# Variants of a minibinder against an Entamoeba IPT/TIG protein

The target was an IPT/TIG domain-containing protein from Entamoeba, possibly a single domain of it. Its site centred on an exposed β-strand edge, flanked by a helical surface and several loops.

Target sequence: MNVPIKLEMIYSEIEEQKKLALHQITLIYNGYVLPKKGKCEEWNINDKSTIRMILPLVCTINKLSQTEGPCCGGTKIFINGRFPYSGRKYQVEFGTITTLATFKSHTELIVITPAHEQGVVNVRVCYEGGEESNPLLFTFVRFEGFNRKYARCATTPTFTLGDNIQYSIQ

Starting minibinder, 83 residues: VIRIIIQRIPADIIRLRRRRGARPPGGAEPPEPERFYLEPVDDEEVEPEVEELEFDPRTNRSRFVGRYPLPPRPLSELALPPQ

Structure prediction before any mutation:
């Protein structure tokens, strides 16, 4: 290849193709992060080279196993989504209250709802050091007497307490 | 053509690190082309999804080649330390 290859042209094409800002693009060649401009020949890059691009992973949530639960909390909820890490702690926010989730698979988390005032809240998931997911809605309802739709508040799953710290692997 | 392999990984477990002894040879290189490398903060296993593009330097255009999953792998396989 006799045509000079400039790094900025590669970055520019990726900006267009992936609809990303320049600062969101990280290119790696031979174990090094490439600068945003310069000559590819300075890095021994030619027209047969392979460059890797790194993009961040984010969690997404698609569905909650139930969208309502008693204000006293304690409801076991399955969250369906995408959870790329098996070794990270995942946190679930119910409104402003955060609780620790249990990782079941790359598509499923388990969480126990906290106690919360009556009302509708956003539910979001994040892993340690990551960005928050998209929201889903969850409604805390007042538990009045015996209602076969909702469990009593006195029932607390031991699974959540035993997994309060992901490191307490029994 | 230049192959561009797009991998999605968390930015917080790959750290940009200045190459040790990375200075211009004889002080002739411009200061802008500093060399860095990625260093994973741990060797956590991830399930990457890979997308491949081909960049043609004669046209400065790219084309989509394919998208495919990879089996879980340690993050250390995504970055090379400097020599």
């Amino acid at each position: 290849m006799n045509v000079p290859i400039k790094l900025e042209m590669i970055y520019s094409e990726i900006e267009e193709q992936k609809k990303l800002a320049l600062h969101q693009i990280t290119l790696i060649y031979n174990g090094y992060v490439l600068p945003k401009k310069g000559k590819c020949e300075e890095w021994n890059i030619n027209d047969k080279s392979t460059i890797r691009m790194i993009l961040p992973l984010v969690c997404t949530i698609n569905k909650l196993s139930q969208t309502e639960g008693p204000c006293c909390g304690g409801t076991k909820i399955f969250i369906n989504g995408r959870f790329p890490y098996s070794g990270r702690k995942y946190q679930v926010e119910f409104g402003t209250i955060t609780t620790l989730a249990t990782f079941k698979s790359h598509t499923e988390l388990i969480v126990i709802t906290p106690a919360h005032e009556q009302g509708v809240v956003n539910v979001r998931v994040c892993y340690e050091g990551g960005e928050e997911s998209n929201p889903l809605l969850f409604t805390f309802v007042r538990f009045e007497g015996f209602n076969r739709k909702y469990a009593r508040c006195a029932t607390t799953p031991t699974f959540t307490l035993g997994d309060n710290i992901q490191y307490s692997i029994q | 053509v230049i192959r561009i392999i797009i991998q999605r990984i968390p930015a917080d477990i790959i750290r940009l690190r200045r190459r040790r002894g990375a200075r211009p040879p004889g002080g002739a290189e411009p200061p802008e082309p500093e060399r860095f490398y990625l260093e994973p903060v741990d060797d956590e296993e991830v399930e990457p999804e890979v997308e491949e593009l081909e960049f043609d330097p004669r046209t400065n255009r790219s084309r989509f080649v394919g998208r495919y999953p990879l089996p879980p792998r340690p993050l250390s396989e995504l970055a090379l330390p400097p020599q």

The binder's first strand paired with the target backbone from Ser49 to Leu57, while other segments reached target Ile10, Lys18, Tyr32 and Tyr85. All structures here were predictions, and effects on binding were computed from their interfaces rather than measured. Each round modified the best design so far, called the parent.

## Round 1: R3K+R35Q

R3K+R35Q ranked about level with the parent and was not kept. Binder Lys3 retained arginine's backbone hydrogen bonds to target Ser49 and Ile51 and its contact with Thr50. On the binder's third strand, Gln35 stayed against target Trp43 but let go of Tyr32.

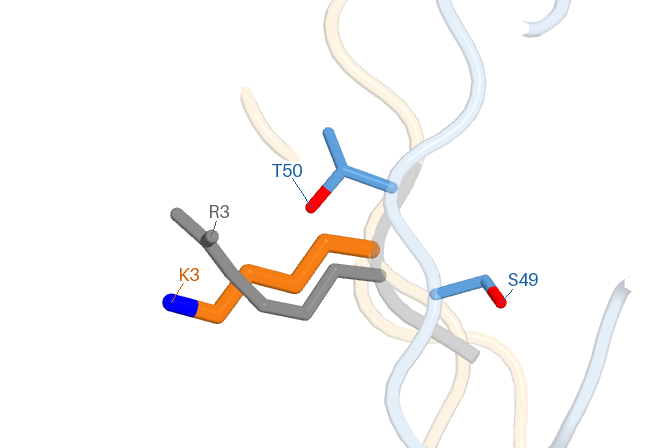
R3K beside target Ser49 and Thr50, with the old side chain gray, the new one orange and target residues blue. Dashes in these pictures mark polar contacts in a single prediction; only those that persist from model to model count as bonds in the text.

## Round 2: F36H

F36H was predicted to be tolerated, and the parent stayed. On the third strand, phenylalanine had rested against target Val33 and bonded to its backbone, whereas the more polar histidine only grazed Gly31. That attachment was apparently dispensable.

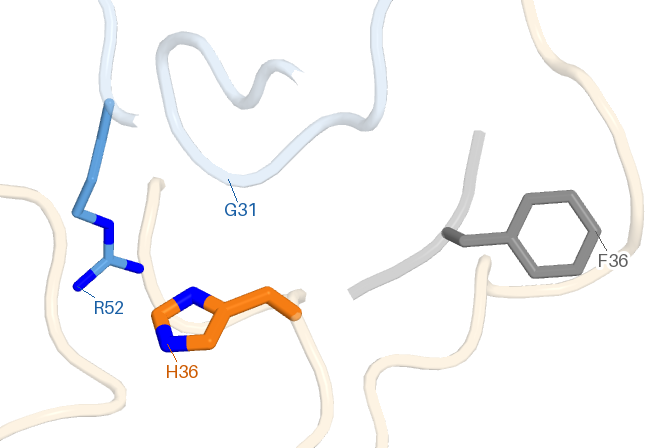
F36H near target Gly31 and Arg52, with the old binder overlaid on the new pose.

## Round 3: Y37S

Y37S left predicted affinity essentially unchanged and was set aside. Binder Tyr37, also on the third strand, had only brushed target Gly31, and serine made no lasting contact, so there was probably little to lose.

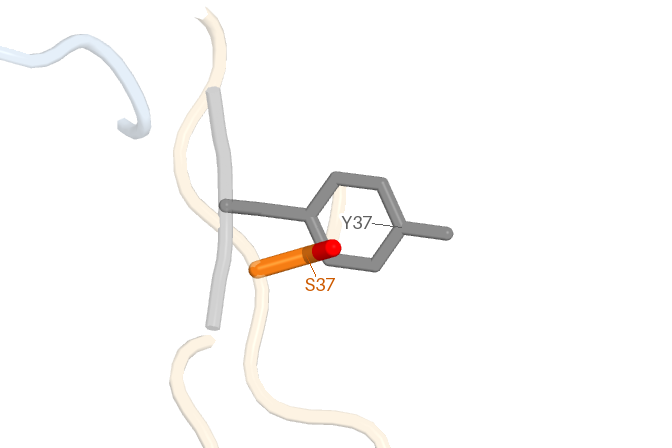
Y37S, with the old binder overlaid on the new pose.

## Round 4: D12G

D12G was neutral in the ranking, so the parent remained. The binder's loop aspartate had leaned on target Gly129. Glycine gave up that contact, which seemed to contribute little.

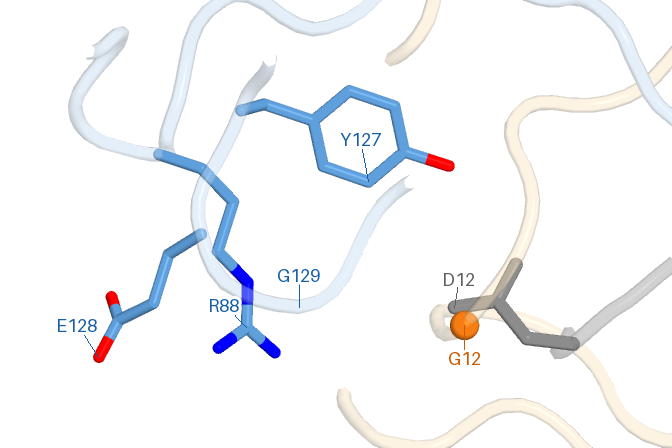
D12G with target Arg88, Tyr127, Glu128 and Gly129.

## Round 5: R3H

R3H was predicted to be tolerated but did not replace the parent. Histidine preserved the pairing with target Ser49 and Ile51 and still lay against Thr50. Arginine, lysine and histidine all served, suggesting that binder position 3 worked mainly through its backbone.

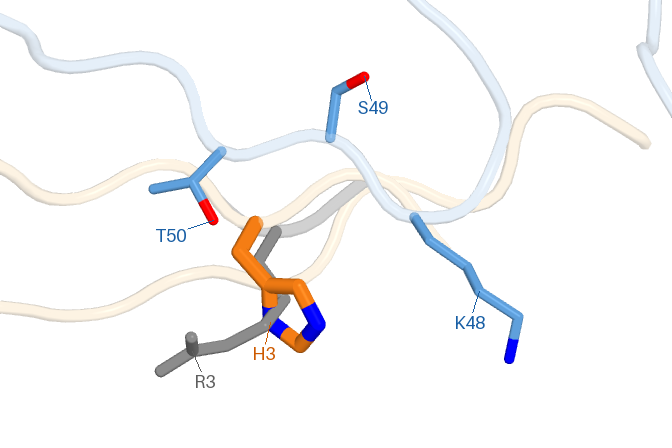
R3H with target Lys48, Ser49 and Thr50.

## Round 6: P57L

With P57L, predicted affinity hardly moved, and the parent stood. In this binder loop, leucine kept proline's contact with target Ile5 and added Asp47. Binder Ile2 left those same residues and met target Ile45, so gains and losses may have cancelled.

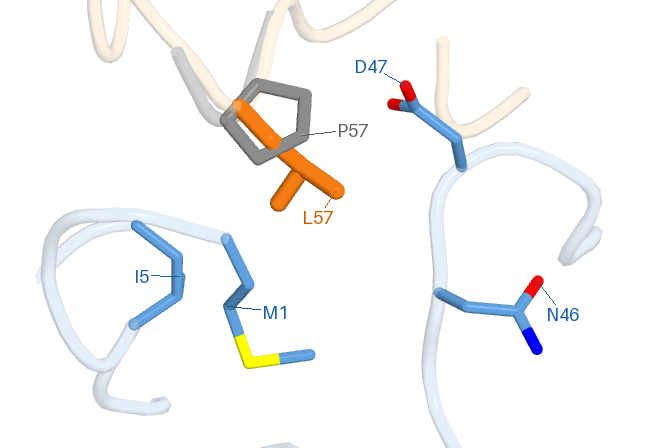
P57L with target Met1, Ile5, Asn46 and Asp47.

## Round 7: A79L

A79L ranked higher and became the parent. Alanine, in the binder's helix, had scarcely reached target Arg52, while leucine settled against Ile54 on the target's edge strand. Nearby, binder Pro81 gained contact with target Asn30 and Gly31. The longer aliphatic side chain probably helped by covering hydrophobic surface that a methyl group could not reach.

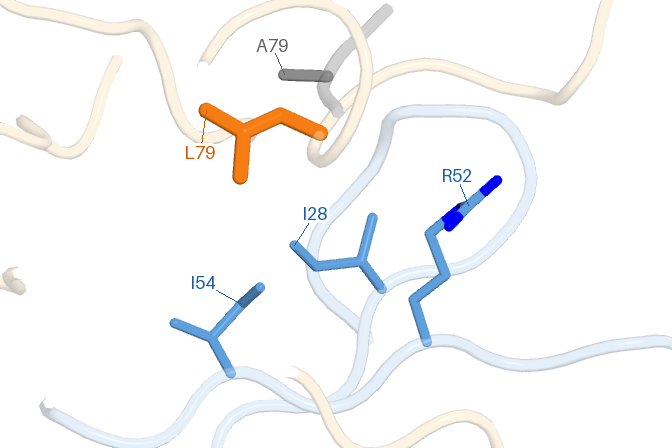
A79L with target Ile28, Arg52 and Ile54.

## Round 8: V1P+F55Y

V1P+F55Y was predicted to be advantageous, and both changes were carried forward. At the binder's N-terminus, proline lost valine's backbone hydrogen bond to target Asp47. On the fourth strand, Tyr55 kept an aromatic ring against Ile10 and Glu13 of the target helix but no longer met Met9.

Elsewhere, binder Ile4, Arg8 and Glu47 picked up target Met53, Pro84 and Ser86, respectively, while binder Ile9 lost its backbone bond to target Leu57. The local contacts did not explain the gain, and neither change was tested alone.

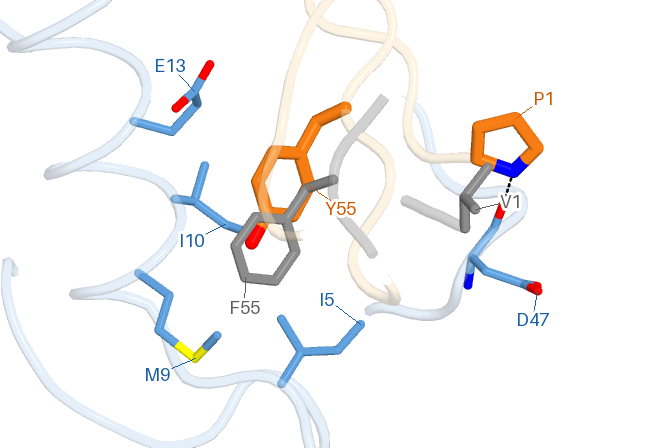
V1P+F55Y with target Ile5, Met9, Ile10, Glu13 and Asp47.

## Round 9: R8Q

Predicted affinity was higher with R8Q, which became the parent. On the binder's first strand, arginine had touched target Leu55, Leu57 and Pro84 and hydrogen-bonded to the Pro56 backbone. Glutamine kept Leu57 and Pro84 and bonded to the Val58 backbone instead. Binder Ile9 also regained its pairing with target Leu57. A shorter, neutral amide may have suited this largely nonpolar corner better than a charged group.

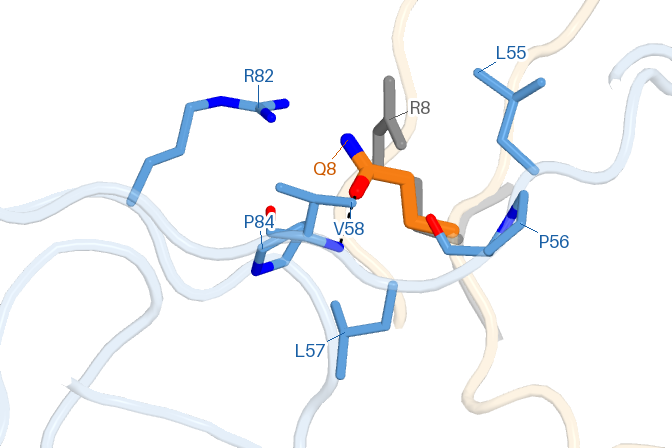
R8Q with target Leu55, Pro56, Leu57, Val58, Arg82 and Pro84.

## Round 10: Q8N+E51K

Q8N+E51K ranked far lower and was dropped. Binder Asn8, a methylene shorter than glutamine, still touched target Leu57 but lost Pro84 and the Val58 hydrogen bond. On the binder's fourth strand, Glu51 had formed a salt bridge with target Lys18, whereas lysine, now of like charge, made no stable contact. Lost reach, charge reversal or both could have been responsible.

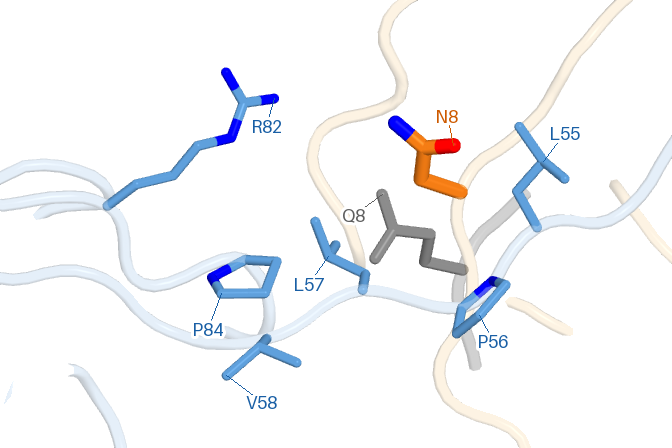
Q8N with target Leu55, Pro56, Leu57, Val58, Arg82 and Pro84.

## Round 11: E44P

E44P was predicted to be severely damaging and was rejected. The binder's loop glutamate had hydrogen-bonded to target Tyr85, and proline found no partner. Binder Ile13 also lost Tyr85, and binder Arg19 lost target Tyr32. Beyond removing a hydrogen bond, proline's constrained backbone may have disturbed the loop and its surroundings.

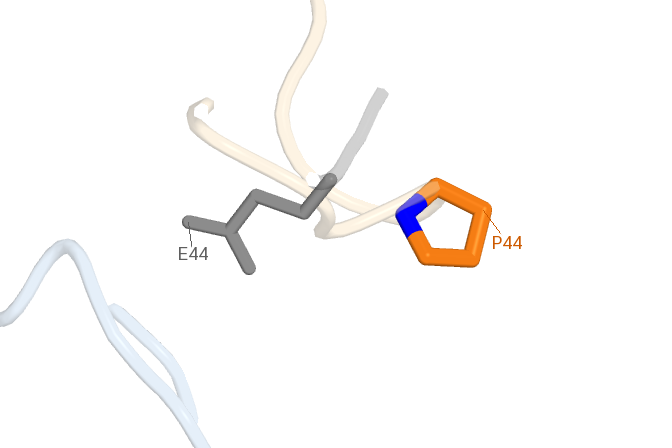
E44P, with the old binder overlaid on the new pose.

## Round 12: L38I

L38I ranked lower, so leucine stayed. From the binder's third strand, it had spanned target Ile28 and Ile54. Isoleucine kept Ile28, added Val33 and a backbone bond to Gly31, but lost Ile54. Binder Gln8 and Ile9 also lost their hydrogen bonds to target Val58 and Leu57. Branching closer to the backbone probably fitted less well beside the paired strands.

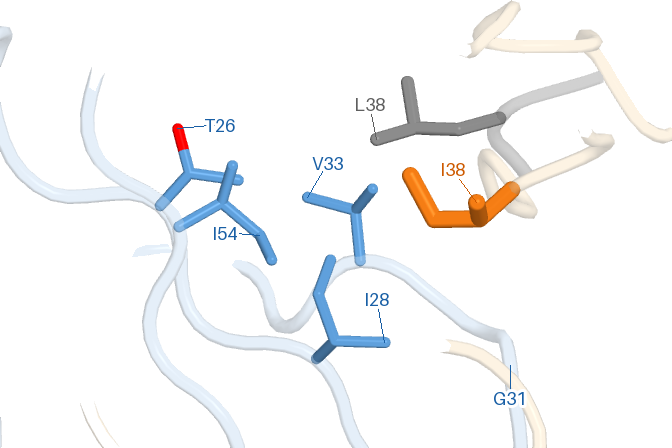
L38I with target Thr26, Ile28, Gly31, Val33 and Ile54.

## Round 13: E44Y

Predicted affinity was lower with E44Y, and the parent was retained. Tyrosine lost the binder glutamate's hydrogen bond to target Tyr85 and formed nothing lasting in its place. Both replacements at this position removed that bond, suggesting that the carboxylate mattered, with proline perhaps paying an extra conformational cost.

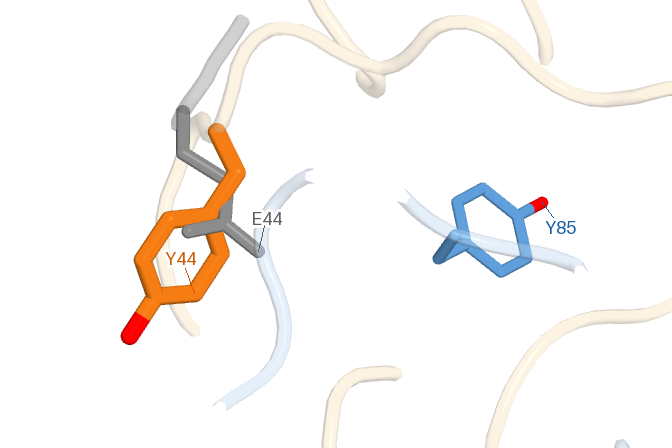
E44Y with target Tyr85.

## Round 14: I5G

I5G ranked far below the parent and was discarded. In the middle of the binder's first strand, isoleucine had paired with the backbone of target Ile51 and Met53. Glycine paired with Ser49 and Ile51 instead, and the pose shifted. β-branched residues favor extended strands while glycine is flexible, so isoleucine probably held the strand in register.

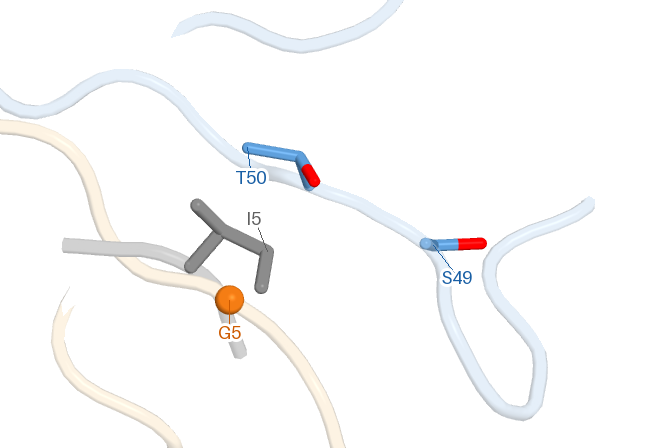
I5G near target Ser49 and Thr50, with the old binder overlaid on the new pose.

## Round 15: P81W+P82S

P81W+P82S was predicted to be damaging and was not adopted. In the binder's tail, Pro81 had nestled against target Gly31 and Tyr32, and Pro82 had skimmed Asn30. Neither replacement held on to the target, and binder Leu79 lost target Ile54. The prolines may have kept the tail in position, though their contributions could not be separated.

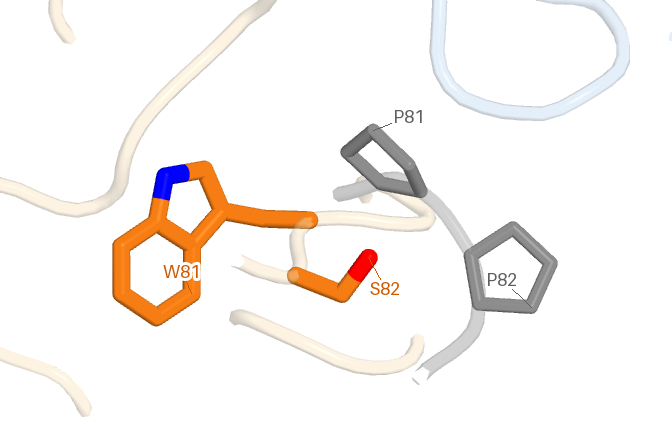
P81W+P82S, with the old binder overlaid on the new pose.

## The final design: V1P+R8Q+F55Y+A79L

The best design was the parent from round 9. It ranked far higher than the start, and its interface was predicted with confidence.

Final sequence: PIRIIIQQIPADIIRLRRRRGARPPGGAEPPEPERFYLEPVDDEEVEPEVEELEYDPRTNRSRFVGRYPLPPRPLSELLLPPQ

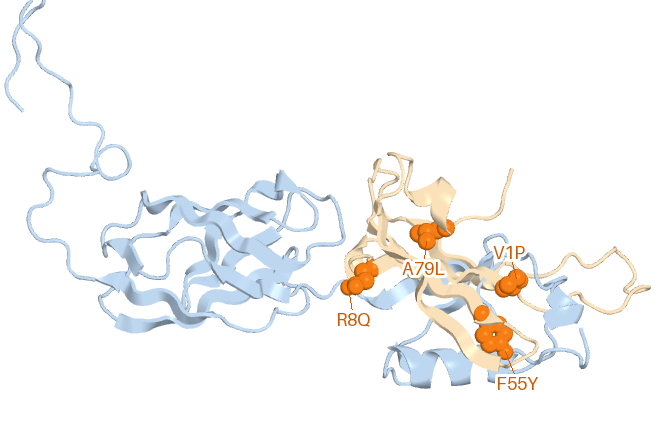
The final complex, with the target pale blue, the binder pale orange and side chains that differ from the start as orange spheres.

## What this target wants from a binder

The predictions favored a binder strand, positions 3 to 9, paired in register with target Ser49 to Leu57. It did best with strand-forming isoleucine at 5 and glutamine at 8, whose amide reached the target's Val58 backbone. Leucines at binder positions 38 and 79 covered target Ile54, and glutamate at 44 engaged target Tyr85.

Support was less direct for an acid at binder position 51 facing target Lys18, an aromatic ring at 55 against the target helix, and prolines at 81 and 82, since these changed only in pairs. Binder positions 3, 12, 35, 36, 37 and 57 tolerated the substitutions tried on the starting design.

The predictions argued against glycine in the middle of the pairing strand, isoleucine at 38 and loss of the carboxylate at 44. They also disfavored shortening residue 8 while reversing the charge at 51, and replacing the tail prolines together.